# A minibinder for the Holliday junction resolvase RusA

Target, the prophage-encoded endonuclease RusA from Pseudobacteriovorax antillogorgiicola: MPDISFTVPVEPTPKNSTKWGRGRAYTPAKVRNAAQAIRDYIKENYRGAPLDGPLGLDVVYYRRRPASKRKSKVWADTKPDEDNYTKLFKDALEGILWTNDSRISDGRYRKMFTDGPGRIEFRLWQLQE

Starting design, a 73-residue minibinder: RLSDEELEEYLRIYFRAAWLQLDRGRASGAEALEQLYAAFGYPEFLSPRGRAIFERWVEEFRRTGRPPFPVRR

The site on RusA includes the loop residue Pro9, a helix carrying Gln36, Asp40 and Glu44, and the stretch from Asp115 to Gly118, with Arg64 nearby. The binder's first helix runs across this surface, while its second helix and the following loop meet the Pro117 region. All structures and binding effects here are computed; none are measured. Each variant changes the binder and is compared with the best design so far.

## Glutamate in place of Tyr14

Glutamate in place of Tyr14 is predicted to render the binder far less potent at binding the target. The tyrosine, in the first helix, rests against the target's Pro9, Pro117 and Gly118 and hydrogen-bonds to the Gly118 backbone. With glutamate, no reliable binding arrangement emerges. A charged carboxylate is probably a poor substitute for a ring between prolines. Tyr14 stays.

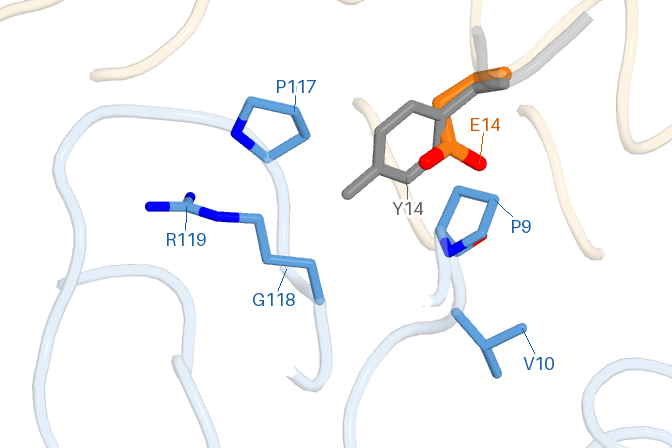
Glutamate in place of Tyr14, overlaid on the earlier design's pose near target Pro9, Pro117 and Gly118, with the old side chain gray, the new one orange and target residues blue. Here and below, any dashes link polar atoms that lie close in one sampled model; only those that persist from model to model count as bonds in the text.

## Arginine in place of Glu9

With arginine in place of Glu9, the modelled complex seems more tightly bound. Neither side chain makes a lasting contact with the target from this first-helix position, so direct contacts do not explain the gain. Arg9 is carried forward.

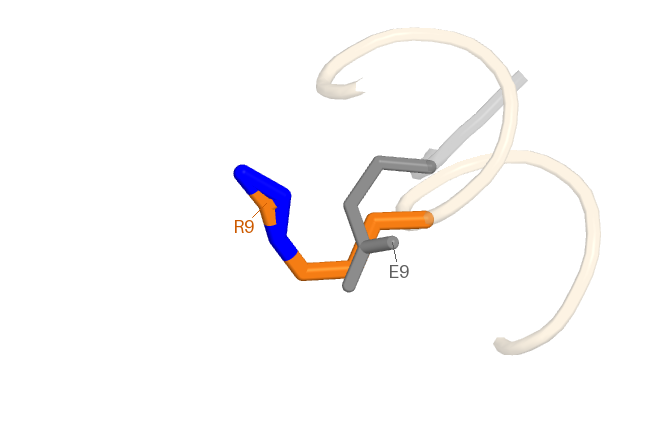
Arginine in place of Glu9, with no target residue near enough to be drawn.

## Tyrosine in place of Phe40

What tyrosine in place of Phe40 does to predicted binding is reduce it sharply. The phenylalanine, in the second helix, lies against the target's Pro117, whereas the variant cannot be placed on the target with confidence. The only addition is a hydroxyl, which suggests that this spot lacks either the room or a partner for it. Phe40 stays.

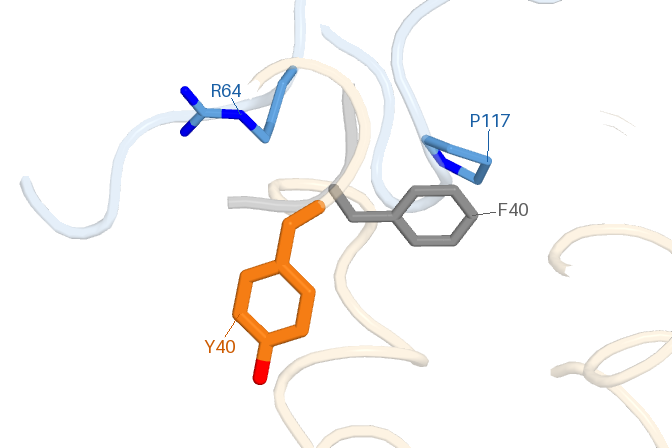
Tyrosine in place of Phe40, overlaid on the earlier design's pose beside target Arg64 and Pro117.

## Isoleucine in place of Leu20

Following the change to isoleucine in place of Leu20, the target is expected to be bound better than by the best design so far. Leucine touches the target's Asp40; isoleucine also reaches Tyr41 and Glu44.

The binder shifts as well. Its Arg9 and Tyr10 form hydrogen bonds with the target's Thr7 and Arg119, respectively, and its Ile13 meets Thr7. It gives up Gln21's packing against target Ala37 and the hydrogen bonds from Glu31 and Gln35 to target Asn33. Branching nearer the backbone may seat the first helix better. Ile20 is carried forward.

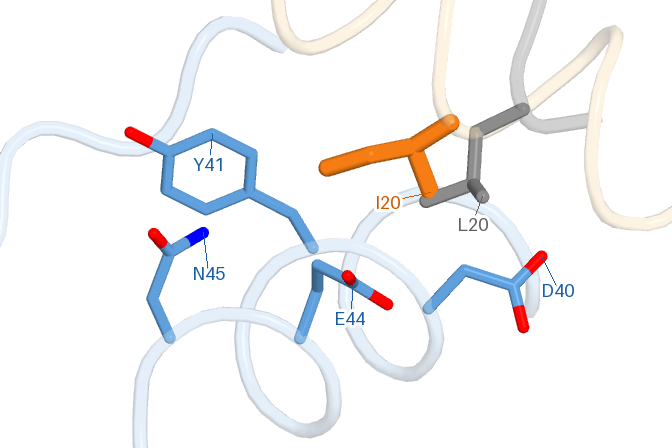
Isoleucine in place of Leu20, beside target Asp40, Tyr41 and Glu44.

## Leucine, isoleucine, threonine and tryptophan in place of Ile13, Tyr14, Arg26 and Arg72

Leucine in place of Ile13, isoleucine in place of Tyr14, threonine in place of Arg26 and tryptophan in place of Arg72 together render the binder far less potent in the prediction. Beforehand, Ile13 touches the target's Thr7 and Pro9, and Tyr14 sits between its prolines. In the binder's loops, Arg26 forms a salt bridge with target Asp40, and Arg72 hydrogen-bonds to the target's Glu44 backbone.

The variant has no dependable pose. Losing the ring or the salt bridge could matter, but no single change can be blamed. None is kept.

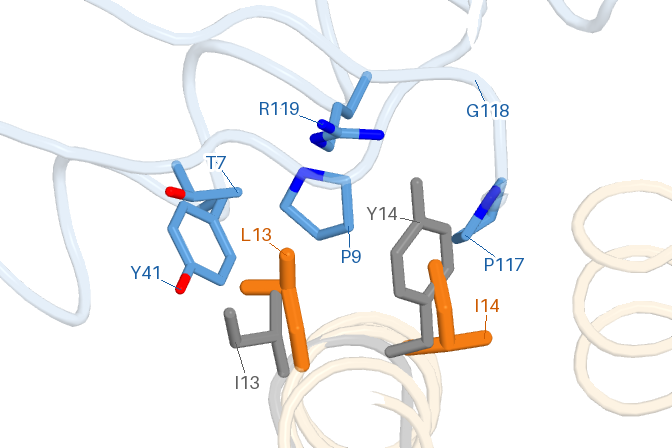
Leucine in place of Ile13 and isoleucine in place of Tyr14, overlaid on the earlier design's pose near target Thr7, Pro9 and Pro117.

## Valine, alanine, leucine and tyrosine in place of Tyr10, Ile13, Ala17 and Phe45

With valine in place of Tyr10, alanine in place of Ile13, leucine in place of Ala17 and tyrosine in place of Phe45, the computed complex seems more tightly bound. Val10 still lies against the target's Pro117 and Arg119, though without the tyrosine's hydrogen bond. Ala13 keeps target Pro9 and trades Thr7 for Tyr41. Leu17 adds target Ala37 to the alanine's contacts with Pro9 and Tyr41, and the binder's Arg16 also meets Tyr41.

In the loop after the second helix, Tyr45 retains the packing along target Asp115 to Pro117, leans on Arg64, and hydrogen-bonds to Arg64 and the Gly116 backbone. Redistributed bulk along the first helix and these new bonds may both help, but their effects cannot be separated. All four changes are carried forward.

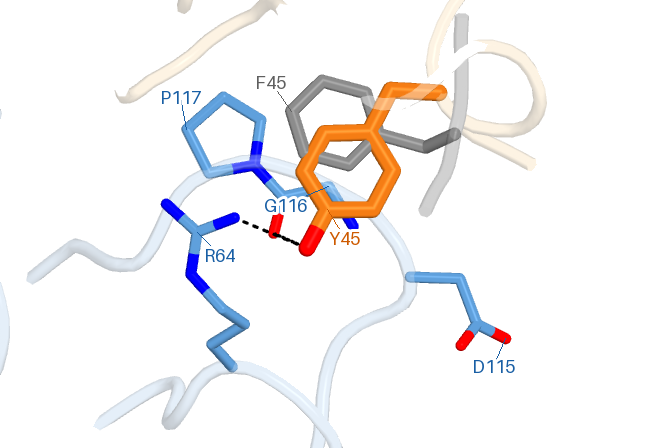
Tyrosine in place of Phe45, beside target Arg64, Asp115, Gly116 and Pro117.

## Methionine in place of Arg1

What methionine in place of Arg1 does to modelled binding is improve it. At the binder's N-terminus, arginine only grazes the target's Asp115, whereas methionine makes a backbone-to-backbone hydrogen bond with it. The binder's Leu2 settles onto target Pro117, although Tyr45 loses its bond to Gly116. Since the new bond uses main-chain atoms, methionine probably helps by influencing how the terminus lies. Met1 is carried forward.

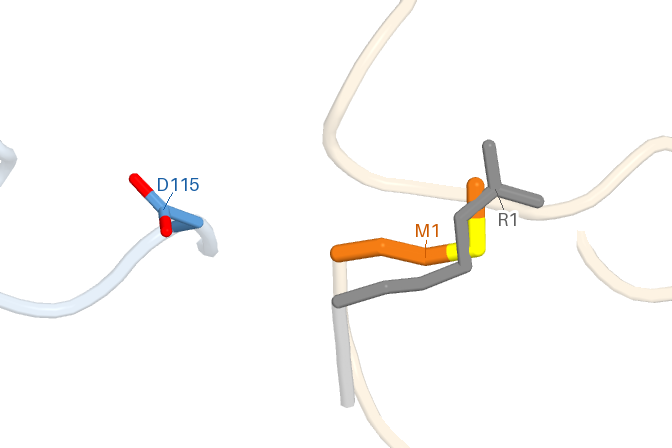
Methionine in place of Arg1, beside target Asp115.

## Glutamine in place of Leu17

Following the change to glutamine in place of Leu17, the target is predicted to be bound about as well as before. Both side chains rest on the target's Pro9 and Tyr41. Glutamine's methylene groups may supply enough of the same packing to make its polar tip tolerable. Leu17 stays.

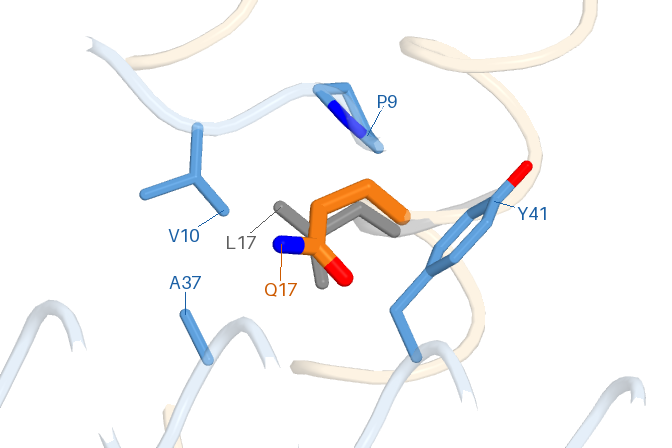
Glutamine in place of Leu17, near target Pro9, Ala37 and Tyr41.

## Lysine in place of Arg24

Lysine in place of Arg24 renders the binder neither more nor less potent, as modelled. The first-helix arginine forms salt bridges with the target's Asp40 and Glu44, while lysine merely touches Asp40. Those bridges appear dispensable, perhaps because a positive charge remains near the acidic patch. Arg24 stays.

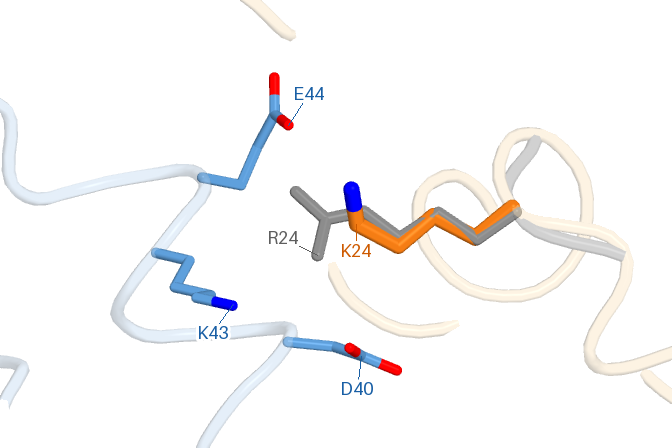
Lysine in place of Arg24, near target Asp40, Lys43 and Glu44.

## Arginine in place of Val10

With arginine in place of Val10, the predicted complex seems much more loosely bound. Valine's packing against the target's Pro117 and Arg119 gives way to a positive charge close to Arg119. The binder also loses Met1's bond to target Asp115, Leu2's contact with Pro117 and Glu6's salt bridge with Arg119. Charge repulsion plausibly pushes this end of the binder away. Val10 stays.

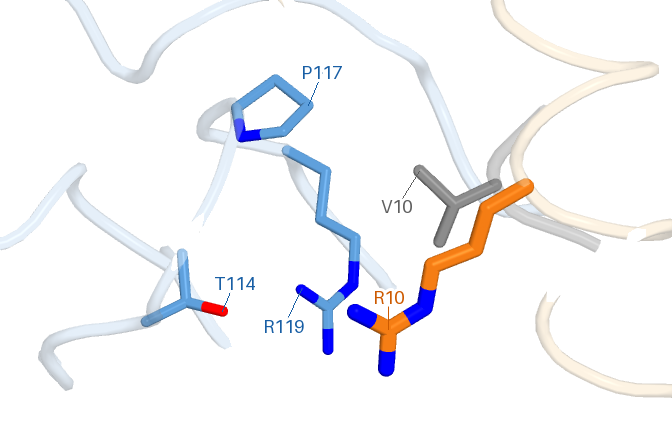
Arginine in place of Val10, near target Pro117 and Arg119.

## Aspartate, tyrosine, phenylalanine and glutamate in place of Val10, Arg16, Tyr45 and Trp57

What aspartate in place of Val10, tyrosine in place of Arg16, phenylalanine in place of Tyr45 and glutamate in place of Trp57 jointly do to computed binding is reduce it greatly. Asp10 scarcely reaches the target's Pro117 and, despite its opposite charge, does not pair with Arg119. Tyr16 keeps target Tyr41 but loses the arginine's packing and hydrogen bond with Asn45. Phe45 packs as the tyrosine does.

Position 57, in the third helix, has no lasting target contact either way, though replacing tryptophan with a charge could disturb the fold. The binder shifts, bringing Leu17 against target Ala37 and breaking the contacts of Met1, Leu2 and Glu6. The cause cannot be isolated, and none of the changes is kept.

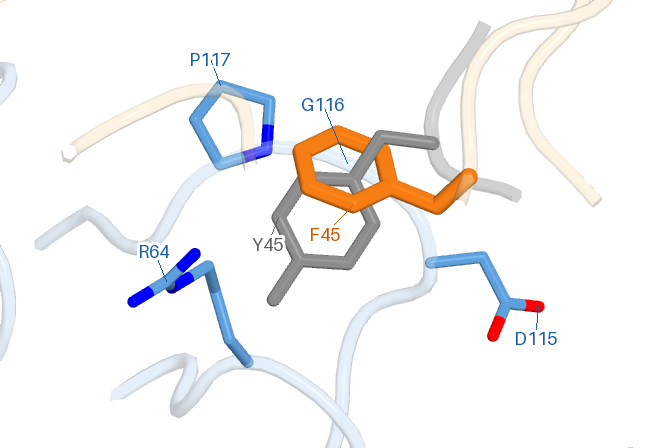
Phenylalanine in place of Tyr45, with the old binder overlaid on the new pose near target Arg64, Asp115, Gly116 and Pro117.

## Valine in place of Tyr42

Following the change to valine in place of Tyr42, the target is expected to be bound about as well as by the best design so far. This loop tyrosine leans on the target's Arg64 and hydrogen-bonds to it, while valine makes no persistent contact. The interaction seems to add little, possibly because the binder's Tyr45 also covers Arg64. Tyr42 stays.

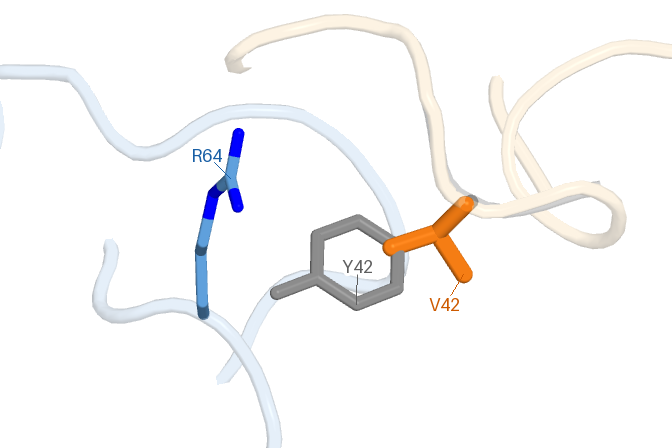
Valine in place of Tyr42, near target Arg64.

## Leucine in place of Met1

Leucine in place of Met1 is predicted to render the binder less potent. The backbone bond to the target's Asp115 disappears, along with Leu2's packing on Gly116 and Pro117 and Glu6's salt bridge with Arg119. The binder's Ala38 gains a backbone hydrogen bond to target Arg64, apparently too little to compensate. Hydrophobicity alone seems insufficient to seat the terminus, though the contacts do not show why methionine does better. Met1 stays.

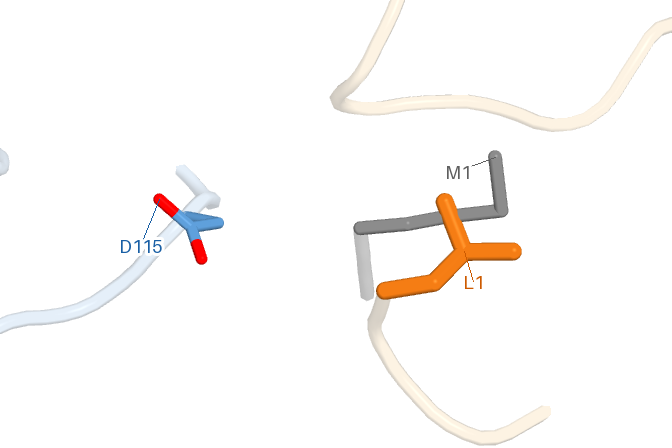
Leucine in place of Met1, near target Asp115.

## Glutamine in place of Arg73

With glutamine in place of Arg73, the modelled complex seems just as tightly bound. The C-terminal arginine lies near the like charge of the target's Arg47, which glutamine only brushes. The binder's Arg72 now approaches Arg47 instead, so any repulsion may simply be passed along. Arg73 stays.

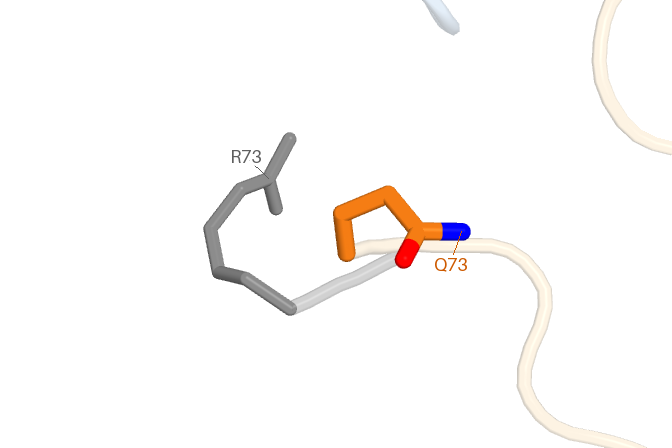
Glutamine in place of Arg73, with the old binder overlaid on the new pose and no target residue near enough to be drawn.

## Methionine in place of Ile20

What methionine in place of Ile20 does to predicted binding is reduce it severely. Methionine keeps the target's Tyr41 and Glu44 but loses Asp40. Farther away, the binder's Met1, Leu2 and Arg9 lose their respective contacts with target Asp115, Pro117 and Thr7, and its Arg72 nears target Arg47. As with the earlier change from leucine, the shape at position 20 appears to affect how the whole helix sits. Ile20 stays.

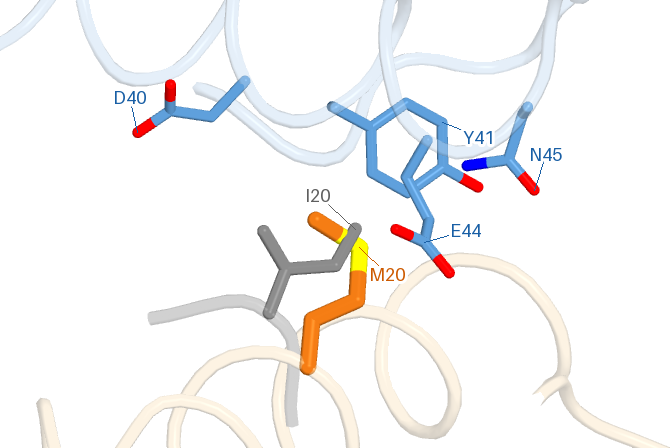
Methionine in place of Ile20, near target Asp40, Tyr41 and Glu44.

## Histidine in place of Tyr14

Following the change to histidine in place of Tyr14, the target is computed to be bound about as well as before. Histidine preserves the packing on the target's Pro9 and Pro117 but lacks the hydrogen bond to Gly118, while the binder's Tyr45 regains its bond to target Gly116. Set beside the glutamate variant, this suggests that a ring between the prolines matters more than the hydroxyl. Tyr14 stays.

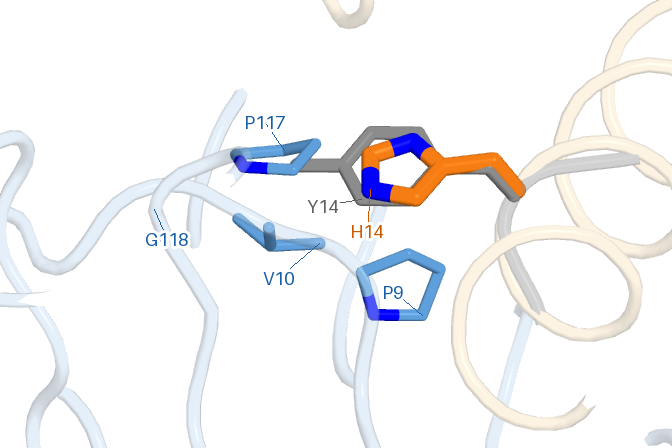
Histidine in place of Tyr14, near target Pro9, Pro117 and Gly118.

## The resulting design

The overall best design is the variant that introduces methionine in place of Arg1: MLSDEELERVLRAYFRLAWIQLDRGRASGAEALEQLYAAFGYPEYLSPRGRAIFERWVEEFRRTGRPPFPVRR

It differs from the start by Met1, Arg9, Val10, Ala13, Leu17, Ile20 and Tyr45. It is predicted to bind far better, with a confidently modelled interface. Its Arg9, which initially has no partner, now hydrogen-bonds to the target's Thr7 and forms a salt bridge with Glu121.

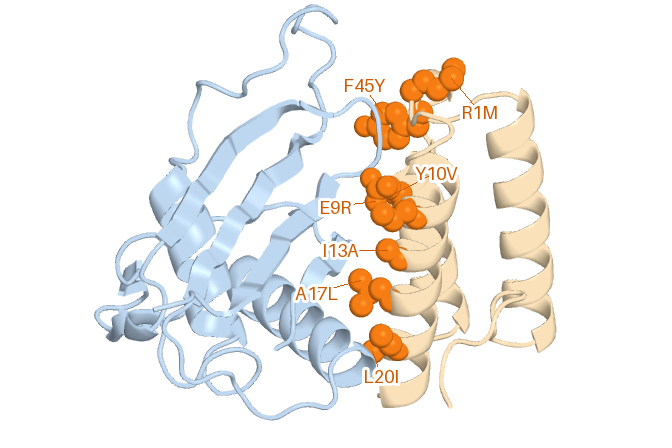
The whole final complex, with the target pale blue, the binder pale orange and side chains that differ from the start shown as orange spheres.

## What RusA wants from a binder

The predictions favor close, uncharged packing around the target's Pro9 and Pro117. On the binder, that means a ring such as tyrosine or histidine at position 14, phenylalanine at 40 and a side chain such as valine at 10. Ile20 is favored against the target helix, and Met1 for seating the N-terminus beside Asp115. Arginine is preferred to glutamate at position 9. Ala13, Leu17 and Tyr45 fill out the interface, though they improve the prediction only as part of a group.

The models tolerate glutamine at 17 or 73, lysine at 24 and valine at 42, so a lost hydrogen bond or salt bridge need not be costly. They disfavor glutamate at 14, arginine at 10, tyrosine at 40, methionine at 20 and leucine at 1, and more broadly changes that pull the binder's N-terminal end away from the target's Asp115 to Arg119 stretch.